Variants of a minibinder against a bacterial polyketide cyclase

The target was a bacterial polyketide cyclase, or possibly one domain of it. The site lay along a helix bearing hydrophobic residues and lysines, and extended onto neighbouring strands and loops.

Target sequence: MKLLIQREFVVDVPLERAWEHLAQVEAWPSWAKHIKRVTVEPPGELSPSTVGVLHLTNGIKARFAMTEFVPNSHWKWISNFLWLTVHYDHRFEPINHDRTKMTFIIEAKDLGFGKFVLGKLYAAIYSKLLDKAISNLVAEINAGQLAGQ

Starting binder, 92 residues: SSLRDDLKEDVELLANNPNADNIQKFLDEHKFLVDFAKDMLVGDPGEATDDDRADVSLIERTYNSLLSAFEAWIAAGGGDPKKFRLPVLPYI

The predicted pose of the binder on its target:
């Protein structure tokens, strides 16, 4: 496994609220502007058996399958994005009972997908998308707390 | 590391094992990433910054220079590895 991206950020809500917000993956387009739609099977709450599709705004479909699932702690899924096999980890740690540290970890297998690895270029492009999405996510989660959710 | 540094490292990997099939695969993947970056970073004017536009321009210009060099290499030497030369890329 090769680390491509790691981002840590804080939200001003309890851990369970941060988990619930992020776990509503069909709502991701509200903060991840590169995502048009997310579909999951089985429908409803995430589970260890969840599989799904991220429909990107450019028409790309990125299929994913759950590989690790520990409620209110973390989940990881695998996605095949064209020639890349990418592992996405979503981790939640309490800072205190009103604030949560969230961590996104993105790794790729060191597979022989062609003889030239463009993993760093992909990571550079995706990190810009991810940083914009994280900024929006933090604002969305924190604004929901102010509105009395 | 900066996008410029990351792009430079990927281009240098190309030069370490020059082979027409490998270079063609590199170019195909690079072209996909150019198109992906165009669509996702600068395709929405409300989200795009000047830095985003500059980054996409850098990625695309590098691709075009590498493609031109590859086509010249094939035309001049039929893909002889001993004749491969990296193009001058003053912007990375």
């Amino acid at each position: 496994m090769k680390l491509l991206i790691q981002r840590e950020f804080v939200v001003d809500v309890p851990l369970e609220r941060a988990w619930e917000h992020l776990a509503q993956v069909e709502a991701w387009p509200s903060w991840a502007k590169h995502i048009k739609r997310v579909t999951v099977e089985p429908p409803g709450e995430l589970s260890p058996s969840t599989v799904g599709v991220l429909h990107l705004t450019n028409g790309i479909k990125a299929r994913f399958a759950m590989t690790e699932f520990v409620p209110n702690s973390h989940w990881k899924w695998i996605s095949n994005f064209l020639w890349l096999t990418v592992h996405y980890d979503h981790r939640f740690e309490p800072i205190n009972h009103d604030r949560t540290k969230m961590t996104f970890i993105i790794e790729a297998k060191d597979l022989g997908f062609g003889k030239f690895v463009l993993g760093k270029l992909y990571a550079a492009i995706y990190s810009k998308l991810l940083d914009k999405a994280i900024s929006n996510l933090v604002a969305e989660i924190n604004a929901g707390q102010l509105a009395g959710q | 590391s900066s996008l410029r540094d990351d792009l430079k490292e990927d281009v240098e990997l190309l030069a370490n094992n020059p082979n027409a099939d490998n270079i063609q695969k590199f170019l195909d993947e690079h072209k996909f990433l150019v198109d992906f970056a165009k669509d996702m970073l600068v395709g929405d004017p409300g989200e795009a910054t000047d830095d985003d536009r500059a980054d996409v321009s850098l990625i695309e210009r590098t691709y075009n220079s590498l493609l031109s060099a590859f086509e010249a290499w094939i035309a001049a030497g039929g893909g002889d590895p001993k004749k491969f030369r990296l193009p001058v890329l003053p912007y990375i």

All structures and changes in binding described here were computed, and none was measured. Mutated positions always belong to the binder, and target residues are marked as such.

1. Mutating D to I at position 6, H to M at position 30 and F to D at position 32 put the variant ahead of the start in the prediction. I6 kept target K120 and added target L121, plausibly a better hydrophobic match. M30 only grazed target L118, whereas H30 had rested on target L121. D32 retained target L82 and W83 but lost target I60 and F81. No mutation could be credited alone, and all three passed into the current lead.

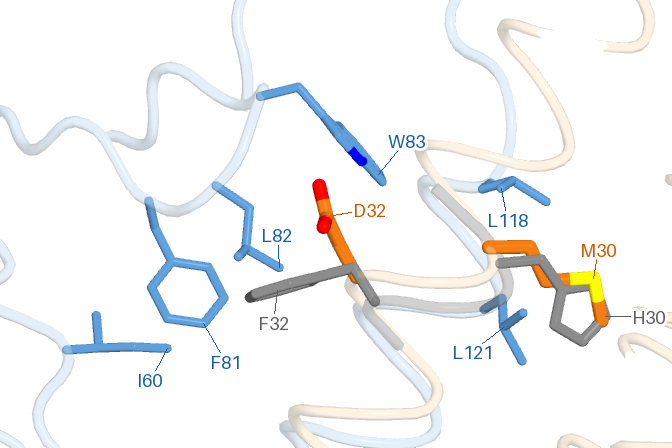
F to D at position 32 and H to M at position 30 near target F81, W83, L118 and L121, with old side chains gray, new ones orange and target residues blue. In every panel, a dashed line is a polar contact in that particular model; the discussion ignores those that don't recur across predictions.

2. A to L at position 37, M to E at position 40 and D to S at position 51 came out far behind the current lead in the prediction. E40 gained hydrogen bonds to target T57 and N58 but lost methionine's packing on target L129, perhaps a poor trade. L37 stayed on target I125, and S51 hydrogen-bonded to target K128.

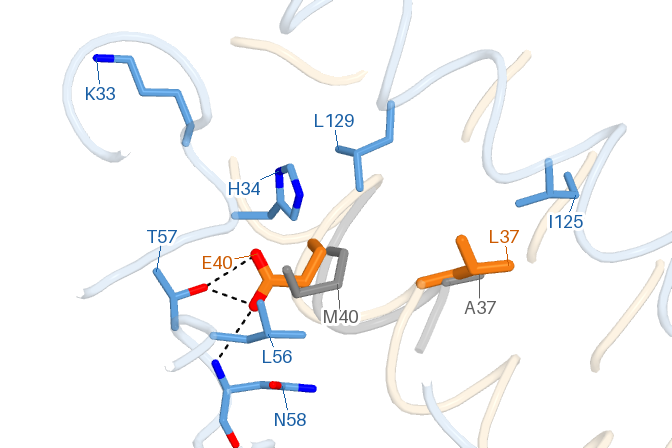
M to E at position 40 and A to L at position 37, with target H34, N58, I125 and L129.

3. Together, L to G at position 7, D to L at position 39 and A to S at position 48 were expected to hurt badly. Glycine gave up contact with target L121 and may have loosened the first helix. L39 still met target N58 but lost aspartate's hydrogen bond to it. Position 48 remained peripheral.

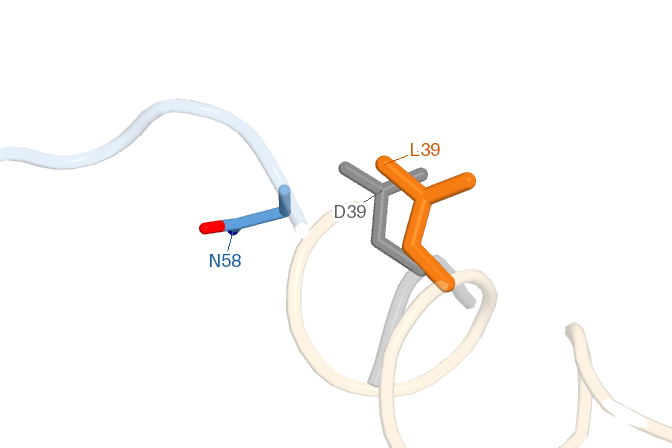
D to L at position 39 beside target N58.

4. D to P at position 51 left the prediction essentially level and was not kept. Aspartate had only brushed target K128, so proline's lack of steady contact probably cost little.

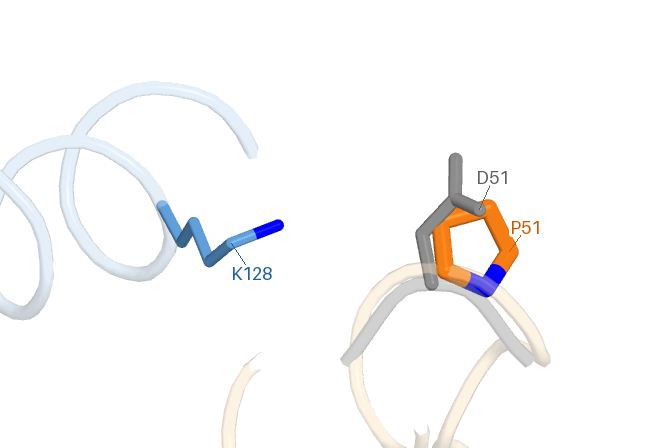
D to P at position 51 near target K128.

5. With D to H at position 52, the variant fell far behind in the prediction. Aspartate's salt bridges to target K128 and K132 disappeared, and binder L41 lost its packing on target K128 and L129. This single mutation suggested that the lysines needed a negative partner here.

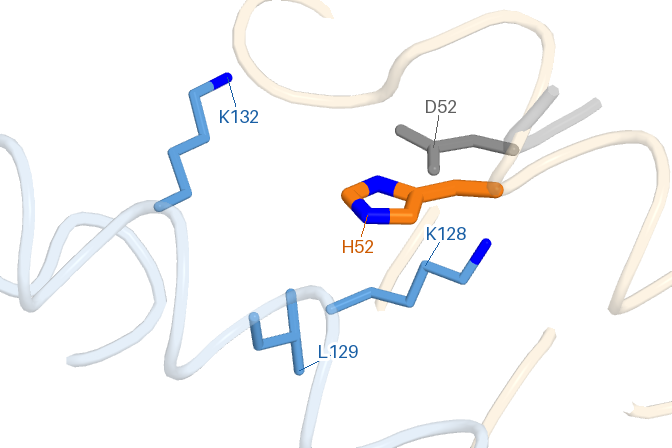
D to H at position 52, with target K128, L129 and K132.

6. D to A at position 10 was expected to help, and it joined the current lead. Aspartate had lain against target L118, whereas alanine scarcely reached target V117. Elsewhere, binder E9 gained packing on target V117, and binder N17 and N22 on target F113, although binder L7 left target L121. Removing a charge from a hydrophobic surface may have let the neighbours settle closer.

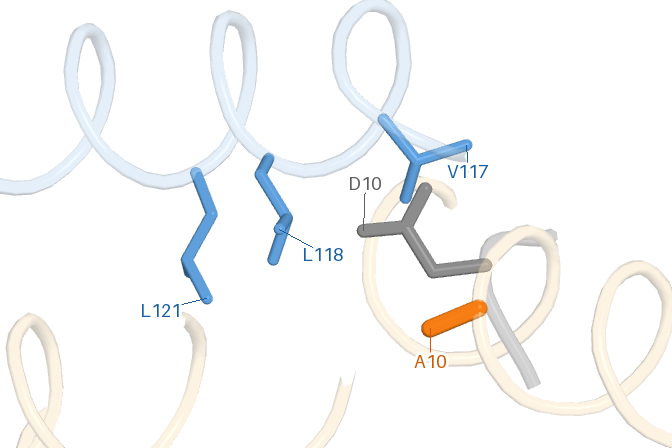
D to A at position 10 near target V117, L118 and L121.

7. Changing D to S at position 51 made no appreciable predicted difference, so aspartate stayed. In the current lead it formed a salt bridge to target K128, which serine replaced with an apparently adequate hydrogen bond.

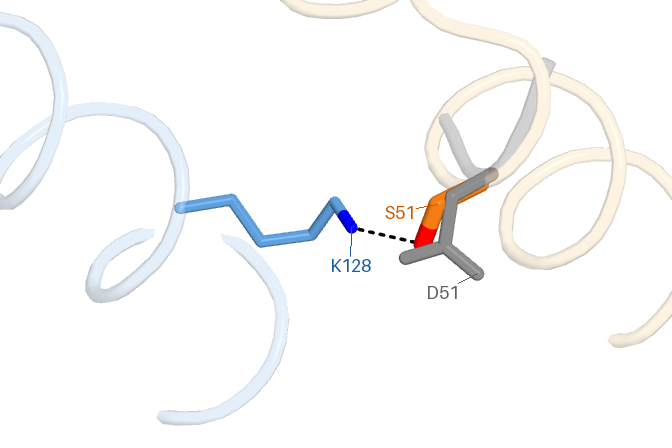
D to S at position 51 beside target K128.

8. The variant with I to D at position 6, N to I at position 22 and D to M at position 39 came out far behind in the prediction. D6 gained a salt bridge to target K120 but lost target L121, and M39 lacked the hydrogen bond to target N58. Either loss could have mattered. I22 remained on target F113.

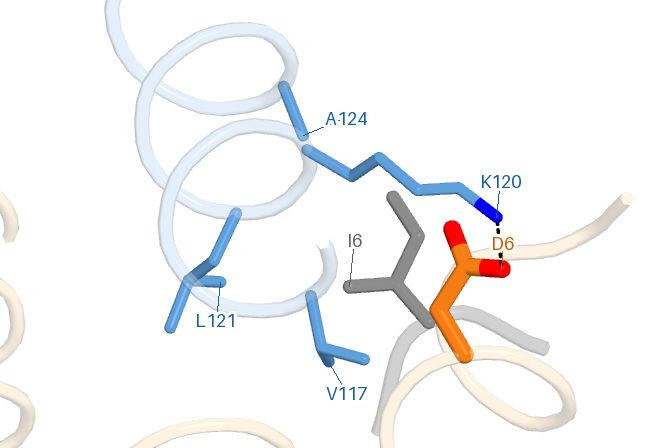
I to D at position 6, with target K120 and L121.

9. L to K at position 3, E to L at position 29 and M to Y at position 40 were expected to hurt severely. The binder could not be placed reliably, leaving no new contacts to interpret. A rigid tyrosine may have fitted poorly where methionine had lain among target H34, N58 and L129.

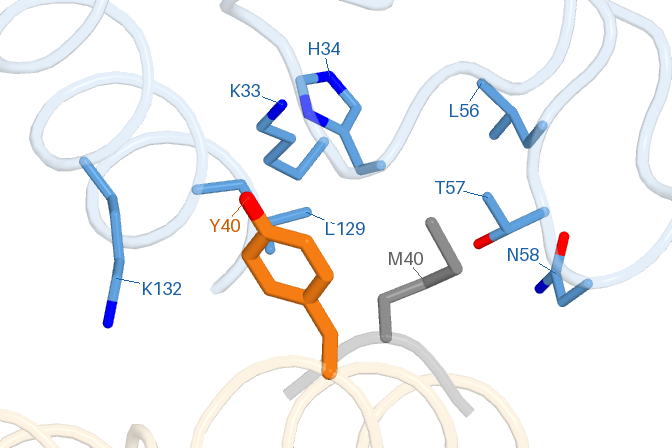
M to Y at position 40, with target H34, N58 and L129.

10. L to Q at position 13, N to Y at position 22 and E to I at position 29 roughly tied with the current lead in the prediction and were not adopted. Q13 left target F113, while Y22 stayed on it. I29 lost the salt bridge to target K115 but kept target W83 and L118 and added target F113, so gains and losses may have cancelled.

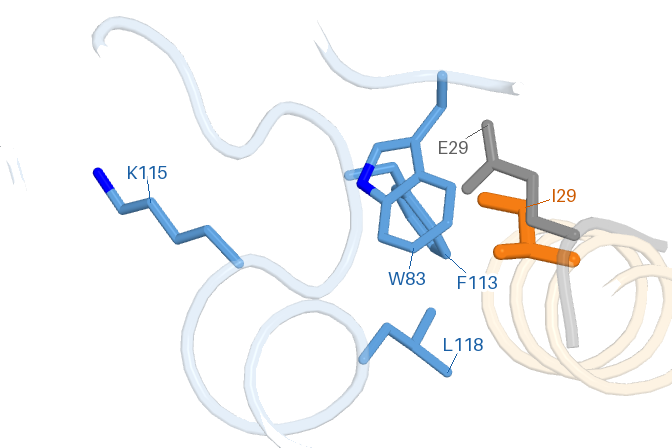
E to I at position 29 among target W83, F113, K115 and L118.

11. D to E at position 50 was expected neither to help nor to hurt, and the current lead stood. Neither acid made steady contact with the target from this spot on the third helix.

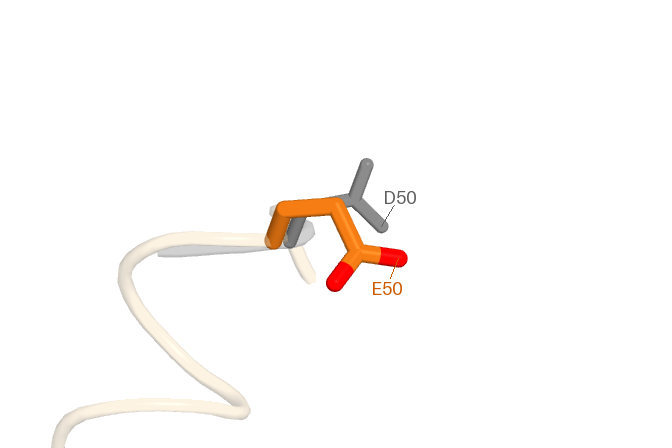
D to E at position 50, with no target residue close enough to draw.

12. Combining I to V at position 6, E to D at position 29 and L to H at position 33 left the variant behind in the prediction. V6 kept the same partners, but the shorter D29 lost the salt bridge to target K115. H33 hydrogen-bonded to target W83, yet its polar ring lay among target F81, L121 and Y122, surroundings that probably suited leucine better.

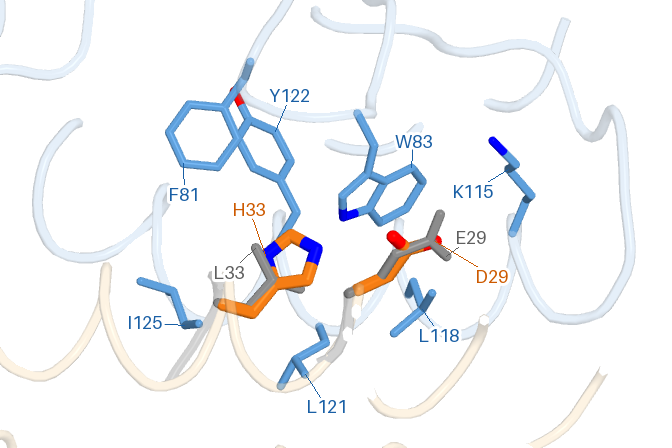
L to H at position 33 and E to D at position 29, with target W83, K115, L118 and Y122.

13. K to Y at position 25, A to M at position 37 and M to T at position 40 finished far behind in the prediction. Y25 removed a positive charge near target K115, and M37 stayed on target I125. The short T40 kept target L129 but no longer reached target H34 or N58, a possible source of the loss.

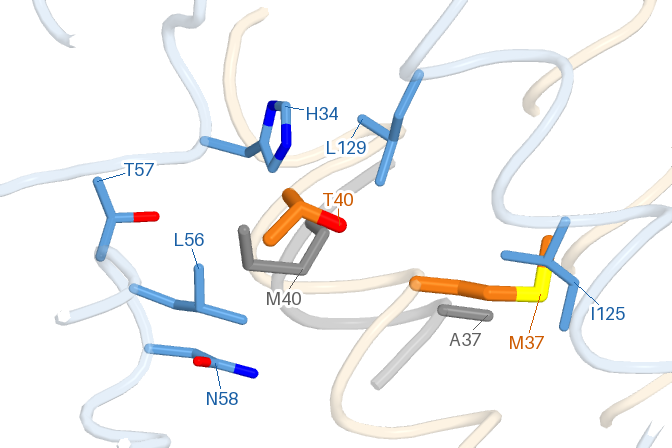
M to T at position 40 and A to M at position 37, with target H34, N58, I125 and L129.

14. As a set, L to V at position 3, A to L at position 37 and L to F at position 41 were expected to hurt. Position 3 stayed marginal. F41 held target I125 and L129 but lost target K128. With L37 also against target I125, the larger side chains may have crowded the interface.

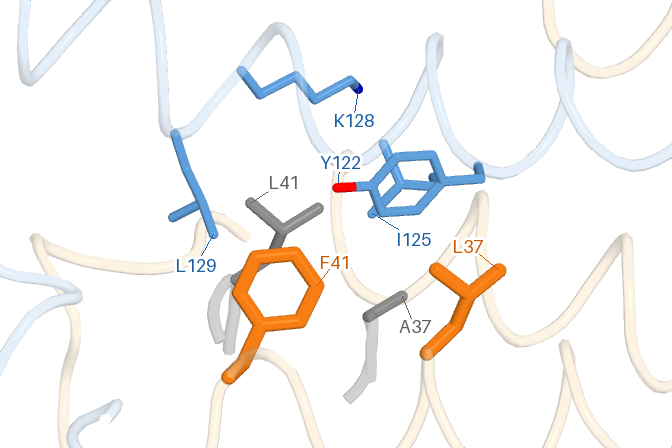
L to F at position 41 and A to L at position 37 near target I125, K128 and L129.

15. Mutating F to P at position 26, L to Y at position 33 and F to I at position 36 put the variant far behind in the prediction. No trustworthy bound arrangement emerged, so the cause was uncertain. The original residues had covered a hydrophobic stretch including target F113, W83, L118, F81 and L129. Proline may have distorted the second helix, while the other mutations reshaped its binding face.

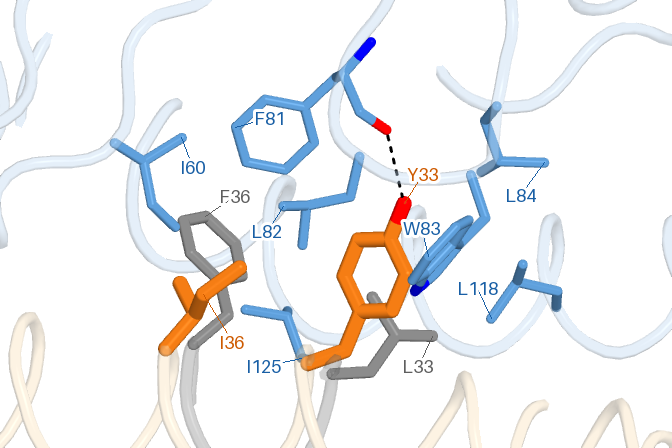
L to Y at position 33 and F to I at position 36, with target I60, F81, W83 and I125.

16. I to E at position 6, E to L at position 9 and M to V at position 30 were expected to hurt greatly. E6 kept isoleucine's partners but set a charge against target L121. L9 forfeited the salt bridge to target K120, and V30 only skimmed target L118, where methionine had packed on target L118 and L121. Any of these could have contributed.

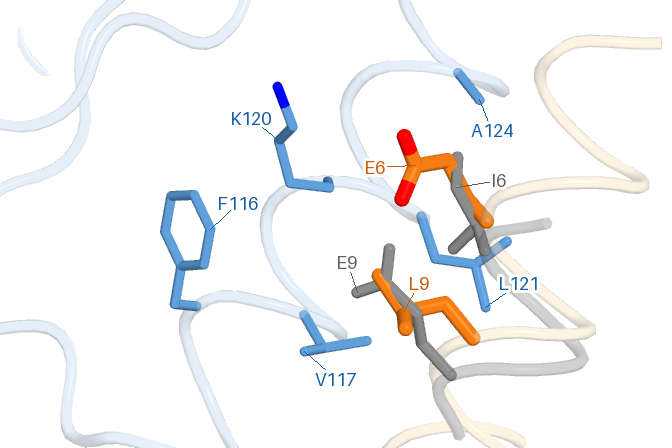
I to E at position 6 and E to L at position 9 near target V117, K120 and L121.

The best design was variant 6, which came out far ahead of the start in the prediction and had a confidently modelled interface. It carried D to I at position 6, D to A at position 10, H to M at position 30 and F to D at position 32.

Final sequence: SSLRDILKEAVELLANNPNADNIQKFLDEMKDLVDFAKDMLVGDPGEATDDDRADVSLIERTYNSLLSAFEAWIAAGGGDPKKFRLPVLPYI

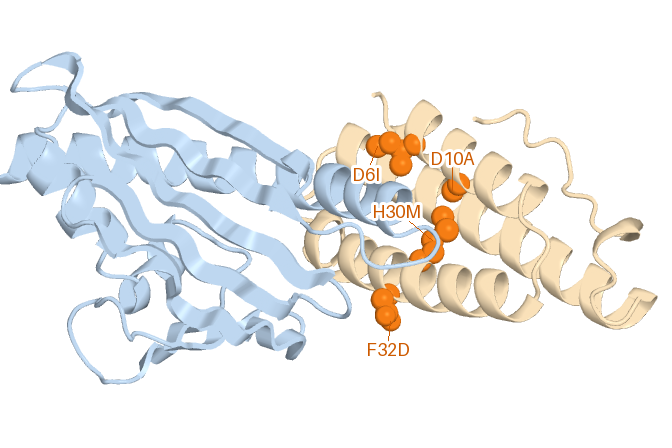
The final complex, with the target pale blue, the binder pale orange and side chains that differ from the start as orange spheres.

Overall, the predictions favored a hydrophobic binder face along target L118, L121, I125 and L129, extending to target F81, W83 and F113. Binder F26, M30, L33, F36, M40 and L41 on the second helix supplied most of it, supported by I6 and I59. At the edge, they favored an acid at position 52 facing target K128 and K132. On the first helix they preferred small, uncharged alanine to aspartate at position 10. Single mutations supported both of these preferences.

Less certainly, because the mutations came in groups, the predictions favored isoleucine at position 6, leucine at 33, a small residue at 37, a hydrogen-bonding aspartate at 39 and methionine at 40. They argued against acids at positions 6 and 40, extra bulk at 37 and 41, and glycine or proline within the contacting stretches of the first two helices. Positions 50 and 51 tolerated the single mutations tried.